# A helical minibinder against a TetR family regulator

A tryptophan sits in a helix at one side of the binding site on this target, a TetR family transcriptional regulator from Bacteroidota. Beside it lie a largely nonpolar loop and a helical face mixing hydrophobic and polar side chains.

Target sequence: MKDGISKTPSRNKENTRQRLLDAVGEILRSEGYQALKVNQIAATAGLDKKLIYNYFGSKDNLVGEYINSKDFWSNVKADSIPADFSDGGKNFTIEVLLQQFDFVRTSAELQKVLLWRLSEEQPFLRLMTQNQENVGEELFKHVMDPYFGKNAQDYRAITAILVAGIYYLNLYASHNGSIFCGIDLGETAGREKIRQALSFLIHKTYEGLQDEPK

Starting binder, 94 residues: MLKTVIELLFEIIKIVKESMTEEQKKEVEKEIEKVKKKQKKNKNKKKKPDDKKLYFLLAIIKSFKKLIKSGKLGNGFSYFFIILLLKILANVLK

Computed backbone of the complex, before any changes:
Amino acid sequence: MKDGISKTPSRNKENTRQRLLDAVGEILRSEGYQALKVNQIAATAGLDKKLIYNYFGSKDNLVGEYINSKDFWSNVKADSIPADFSDGGKNFTIEVLLQQFDFVRTSAELQKVLLWRLSEEQPFLRLMTQNQENVGEELFKHVMDPYFGKNAQDYRAITAILVAGIYYLNLYASHNGSIFCGIDLGETAGREKIRQALSFLIHKTYEGLQDEPK
Amino acid sequence: MLKTVIELLFEIIKIVKESMTEEQKKEVEKEIEKVKKKQKKNKNKKKKPDDKKLYFLLAIIKSFKKLIKSGKLGNGFSYFFIILLLKILANVLK
């Protein structure tokens, strides 16, 4: 425990961990991932650099924990998770897509992480991808695959397209113009058109894949 | 069998909860309280759980345990599965 920060040991430890995580976020937002170095993180946090090793074991572990903390699934609200999936996950899928669309817009740090993931290999970015896939696979396996039967792969493909679109639209609108297909993604009205389209497409997916003759 | 599954889930939650943020812990505690209330109410009813709901709960618990043991699930992602399992359990106890 560091003297002079707090006299409560577990509260001081938690504050120190969070200050290091916050410093990673500040560097990503202000300078970018290439500036994520031990000395820069320690200076930004106002802490001795040995605390990175003491609390996280490595810089890469610290950065990886930060990245995982920014993922949508780590931040999902309990009220948006249903107790009953008898609709085949339809309402959950709509809610999650709409929340994901908004969630990516609200974090410059997450947007930089998503671009970083597209531009180079890092073990902790690969782990982020694997974690997201593990969540998706459990939902498909236990909810949507049984519901759609022979059409399960069609549902998975539609979902992949929609999630990729949600990420790309938010990244597209960030720096080099916000108008895509004549829709201004920088404006509330434009974003509402995308939200309506996401909901519409899921409604039609559940209608269309359920209408198959047996 | 349901009593044993509930006890197992709460033991898993104790272990995983230490890696959660304070916001995640608050969400988990809210859902635990909902489960405890339904557990007390269900005990008074002496009702058998719905077989489909019970199988759904057990299937997801089994998958979650496998992911934890394999190290294939990051800290924050365990939060989602804990919330999901607590929601499903509350529905089993309904």

All structures and binding effects described here came from computation, not measurement.

In the starting model, binder helix 4 lay against that tryptophan, target W73, and reached target I81, F85 and V135. Binder helix 3 faced target E138 and H142. Each candidate was made from the running best, initially the starting design.

## The face around target E138 and H142

Scoring of F56Y against the target placed its predicted binding below the running best. The phenylalanine, on binder helix 3, had nestled against target F85, H142 and V143. Tyrosine traded that packing for a hydrogen bond to the backbone of target H142, and binder F80 lost target I81 and L139. The hydroxyl may have pulled the ring out of a nonpolar niche.

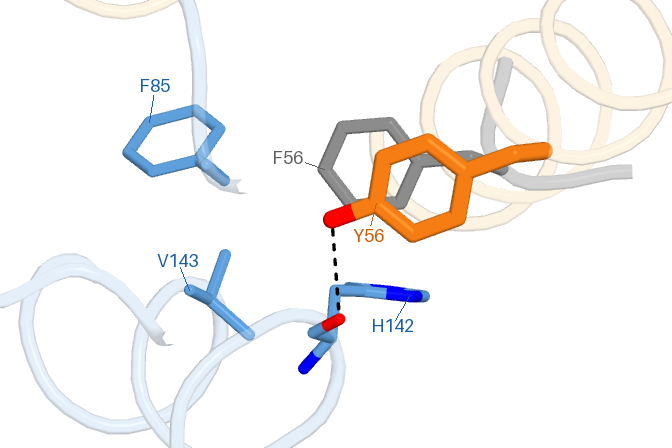
F56Y, with the old side chain in gray, the new one in orange, and target F85, H142 and V143 in blue. Throughout, dashed lines are the polar contacts of just the one model drawn; a bond that most other predictions lack is treated as absent in the text.

As long as F81A was included, the binder was expected to underperform the running best by a wide margin. The ring on binder helix 4 had covered target V135 and E138, whereas alanine made no lasting contact. A methyl group presumably left too much space unfilled.

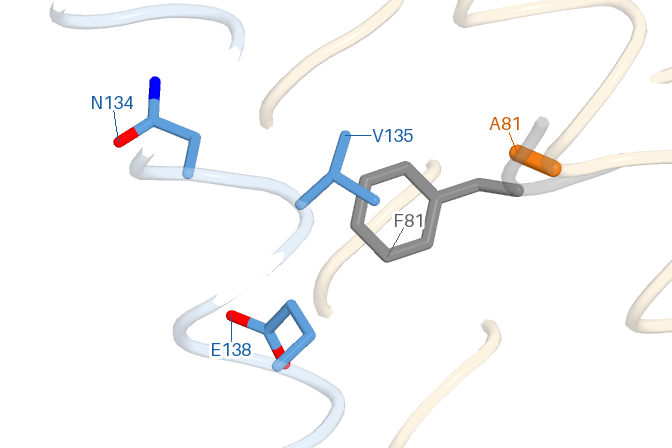
F81A beside target N134, V135 and E138.

For this binder, I60S was predicted to hinder binding severely. The helix 3 isoleucine had rested on target H142, which serine only grazed. Binder F56 also lost target F85 and V143, and binder S63 lost its hydrogen bond to H142, suggesting that the isoleucine's bulk helped seat its neighbours.

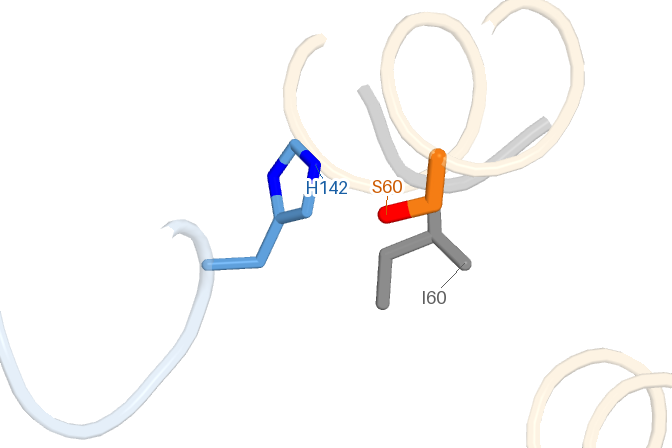
I60S beside target H142.

## Helix 3 and its flanks

Relative to the running best, K65Y probably bound about the same, according to the model. Neither side chain at this helix 3 position held a contact with the target, which may explain the indifference. The mutation was not kept.

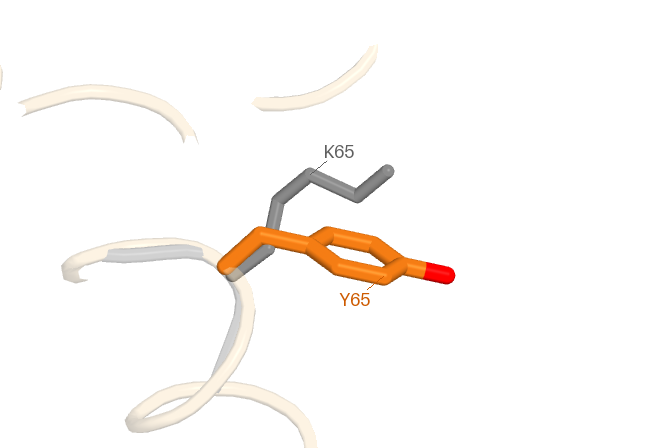
K65Y, with no target residue close enough to draw.

With E27F, K34I and K72R, modelled engagement with the target faded sharply. On binder helix 2, F27 settled against target A78, while I34 gave up the lysine's glancing approach to target D79. In the binder loop, R72 leaned on target L127, replacing a backbone hydrogen bond to target N134. The new packing apparently did not repay the losses, though no single mutation could be blamed.

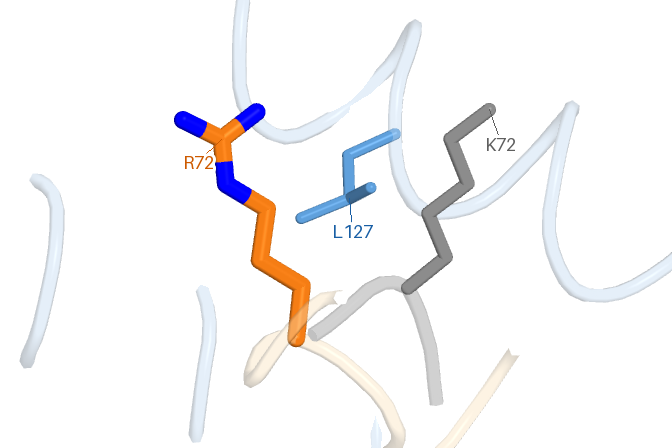
K72R near target L127, with the old binder laid onto the new pose.

Scoring of F56P, I60S and I88W together placed predicted binding far below the running best. No reliable bound arrangement emerged, so the new contacts could not be read. I60S had already been costly alone. Proline removed the ring facing target F85, H142 and V143 and may have distorted helix 3, while the effect of tryptophan near target A83 remained unknown.

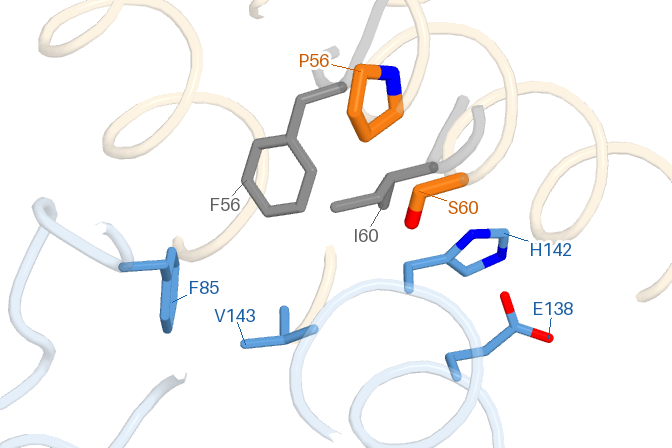
F56P and I60S with target F85, E138, H142 and V143.

As long as it carried Q24D, F56V and A59L, the binder was expected to fall far short of the running best. Again, the model could not place it with confidence. Binder Q24 had hydrogen-bonded to the backbone of target S74, and binder A59 had brushed target H142. Shortening the side chains at 24 and 56 or crowding position 59 could each have contributed.

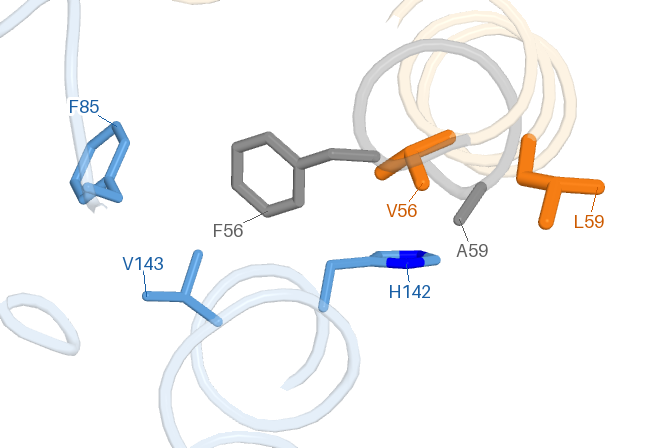
F56V and A59L with target F85, H142 and V143.

## Helix 4 along the target loop

For this binder, I83L was predicted to help binding, and it was carried forward in the new running best. Leucine met target A78 and I81, just as isoleucine had. Elsewhere, binder E27 reached target K77 and binder S63 gained a hydrogen bond to target K141, while binder L67 and K87 lost some packing. Moving the side-chain branch away from the backbone may have suited the helix and let it settle differently.

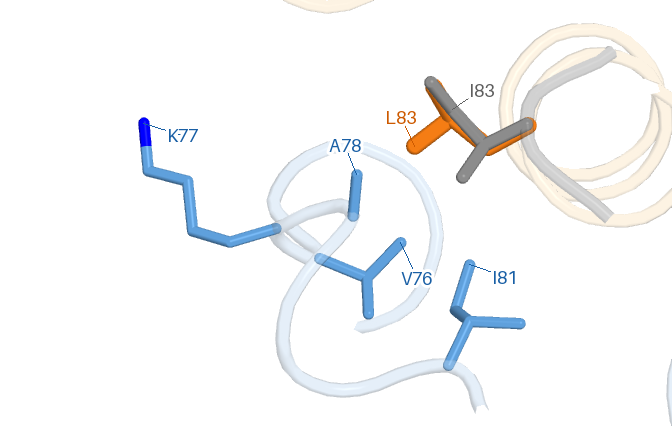
I83L among target V76, K77, A78 and I81.

Relative to the running best, F77P probably bound equally well in the model, and it was not retained. Binder F77 had by now shifted onto target N134, V135 and E138, with a backbone hydrogen bond to target N131. Proline instead touched target W73 and V135, and binder K34 gained a salt bridge to target D79. Proline is often tolerated near the start of a helix, as it seemed to be here.

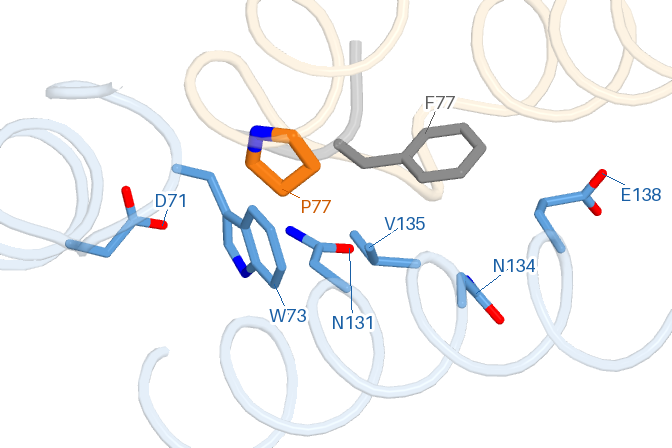
F77P with target W73, N131, N134, V135 and E138.

In the variant with N75K, F77P and N91H, computed engagement faded. Binder K75 lost a faint contact with target S74, P77 lay against target N131 and V135, and H91 touched target A83 and D84 without the asparagine's hydrogen bond to the A83 backbone. Since F77P alone had been neutral, the cost probably came from the other mutations or from the combination.

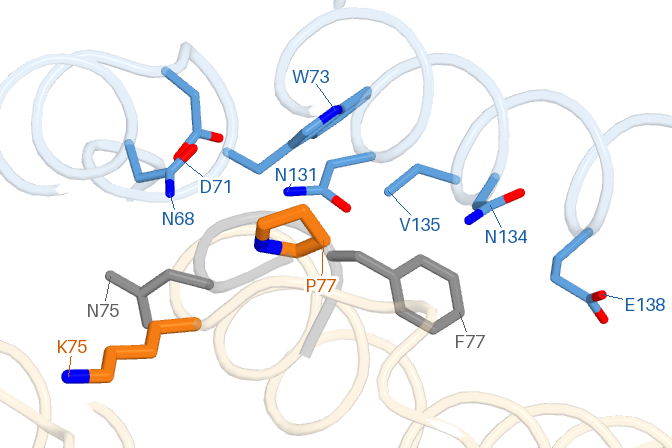
F77P and N75K near target D71, W73, N131 and V135.

## Polar contacts and the hydrophobic pocket

Scoring of S63P placed its predicted binding far below the running best. The binder's serine had hydrogen-bonded to target E138, K141 and H142, and proline kept none of this. Binder F56 also slipped off target F85. Besides lacking a hydroxyl, a proline within helix 3 probably disturbed the backbone.

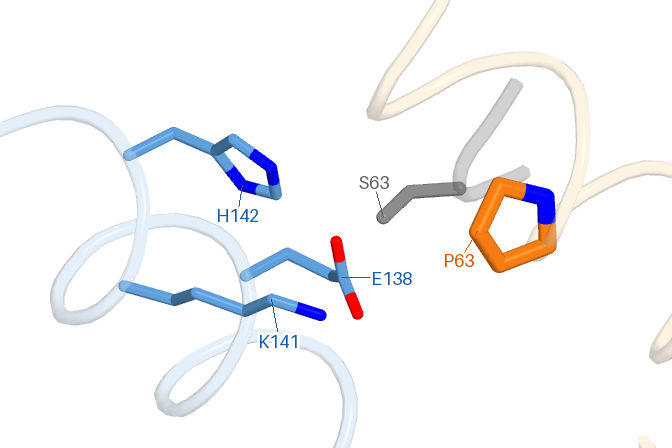
S63P opposite target E138, K141 and H142.

With A59R, S63A and F80L included, the binder was expected to underperform the running best badly, and no trustworthy complex was found. Binder F80 had filled a pocket lined by target W73, V76, I81, F92, V135 and L139. This candidate shrank that side chain, removed the serine hydroxyl and put a bulky cation near target H142, so the causes could not be separated.

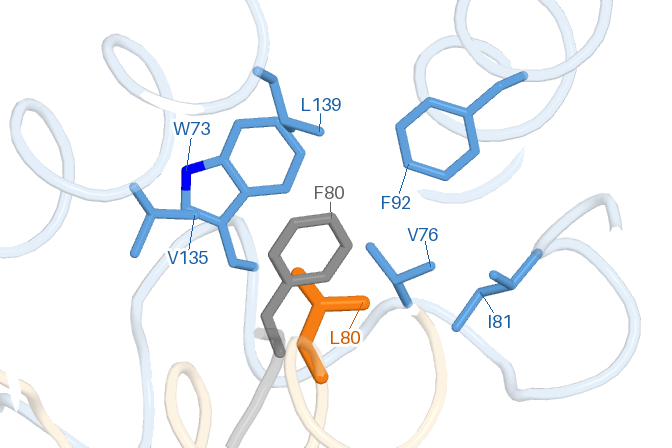
F80L amid target W73, V76, I81, F92, V135 and L139.

## Behind the interface

For this binder, L8F, I15L and L57I together were predicted to help binding, and they joined I83L in the running best. None of these positions, on helices 1 and 3, held a target contact before or after. Nevertheless, binder I60 gained target E138, binder F81 gained target L139, and binder N75 hydrogen-bonded to target S74, while helix 2 let go of target K77 and A78. Repacking within the binder may have adjusted its helices, but no mutation could be credited individually.

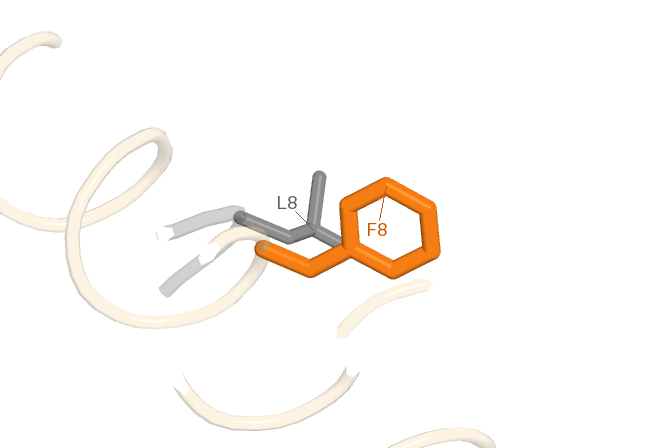
L8F, with no target residue near enough to draw.

## The aromatic face and ends of helix 4

Relative to the running best, F81L was predicted to bind far worse. Phenylalanine had spanned target V135, E138 and L139, whereas leucine found no stable contact. As alanine had also suggested, being nonpolar was apparently insufficient without the ring's reach and flat face.

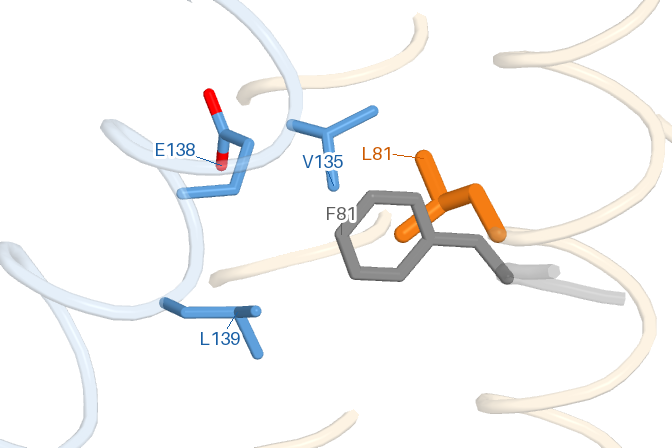
F81L beside target V135, E138 and L139.

The variant with N75L, F77I and Y79Q showed a steep fall in modelled engagement. Binder L75 lost the hydrogen bond to target S74, and Q79 lost the tyrosine's packing against target S74 and V76. Binder I77 met target D71, N131 and V135 and made a backbone hydrogen bond to S74, but binder Q24 and G76 lost their bonds to that serine. Disruption around target S74 was a plausible joint cause.

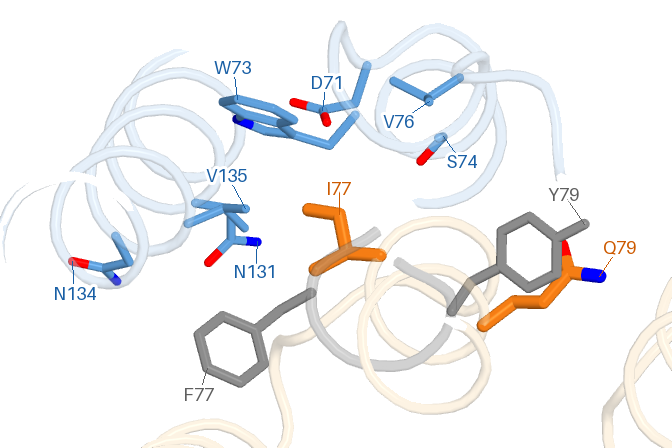
F77I and Y79Q with target D71, S74, V76, N131 and V135.

Scoring of V92A placed its predicted binding level with the running best, so valine stayed. Near the binder's C terminus, neither side chain engaged the target, and trimming it seemed to cost little.

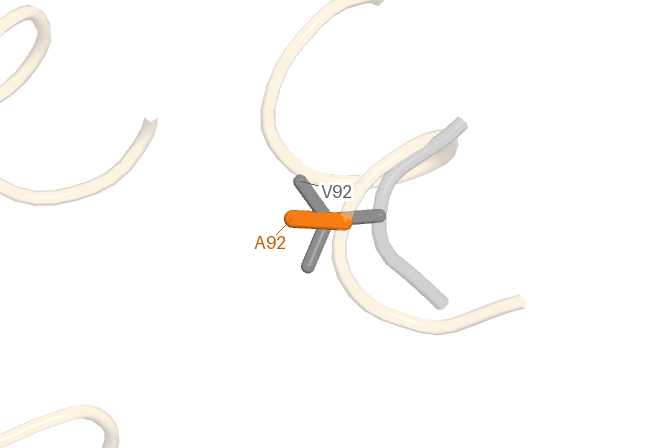
V92A, with no target residue within drawing distance.

As long as F81H was included, the binder was expected to underperform the running best. Histidine still lay on target V135 and E138 and added a hydrogen bond to the V135 backbone, but it lost target L139. The penalty was milder than with alanine or leucine, suggesting that a smaller, polar ring could partly stand in for phenylalanine.

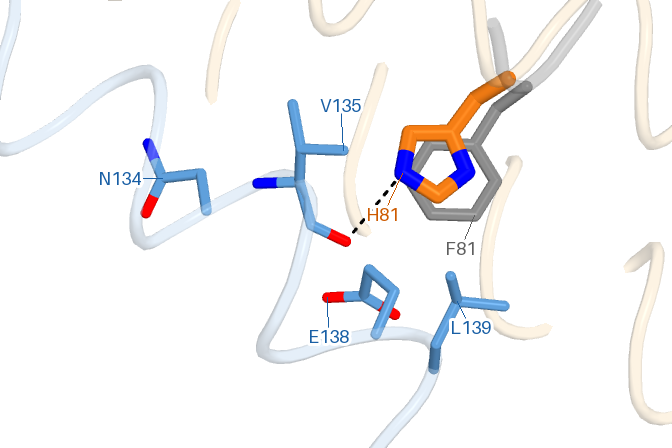
F81H beside target N134, V135, E138 and L139.

## The whole interface

The overall best design carried L8F, I15L, L57I and I83L. It was predicted to bind far better than the start, with a confidently modelled interface.

Final sequence: MLKTVIEFLFEIIKLVKESMTEEQKKEVEKEIEKVKKKQKKNKNKKKKPDDKKLYFILAIIKSFKKLIKSGKLGNGFSYFFILLLLKILANVLK

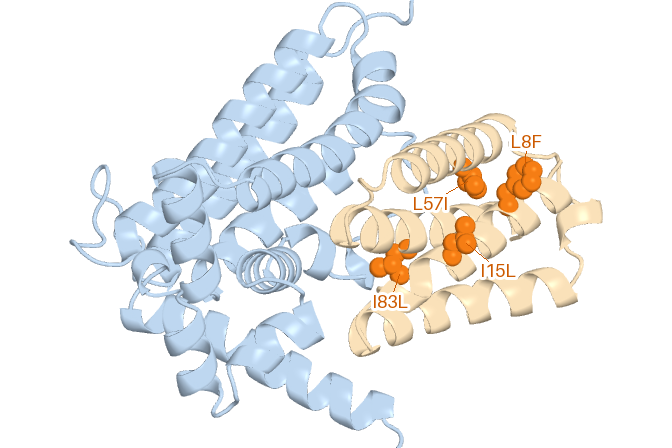
The final complex, with the target in pale blue, the binder in pale orange and side chains that differ from the start as orange spheres.

The predictions favored a broad hydrophobic face on binder helix 4: phenylalanine at 81 over target V135, E138 and L139, and leucine at 83 against target A78 and I81. Binder F80 filled the pocket beside target W73, and binder Y79 covered target S74 and V76, although neither was mutated alone. On helix 3, the preference was for phenylalanine at 56, nonpolar bulk at 60 and a hydrogen-bonding serine at 63, along the face bearing target E138 and H142.

Binder positions 65, 77 and 92 tolerated the single mutations tried, and changes behind the interface could improve predicted binding. The predictions argued against proline within helix 3, smaller side chains at 81, and trading nonpolar packing for polar groups at 56, 60 or 81.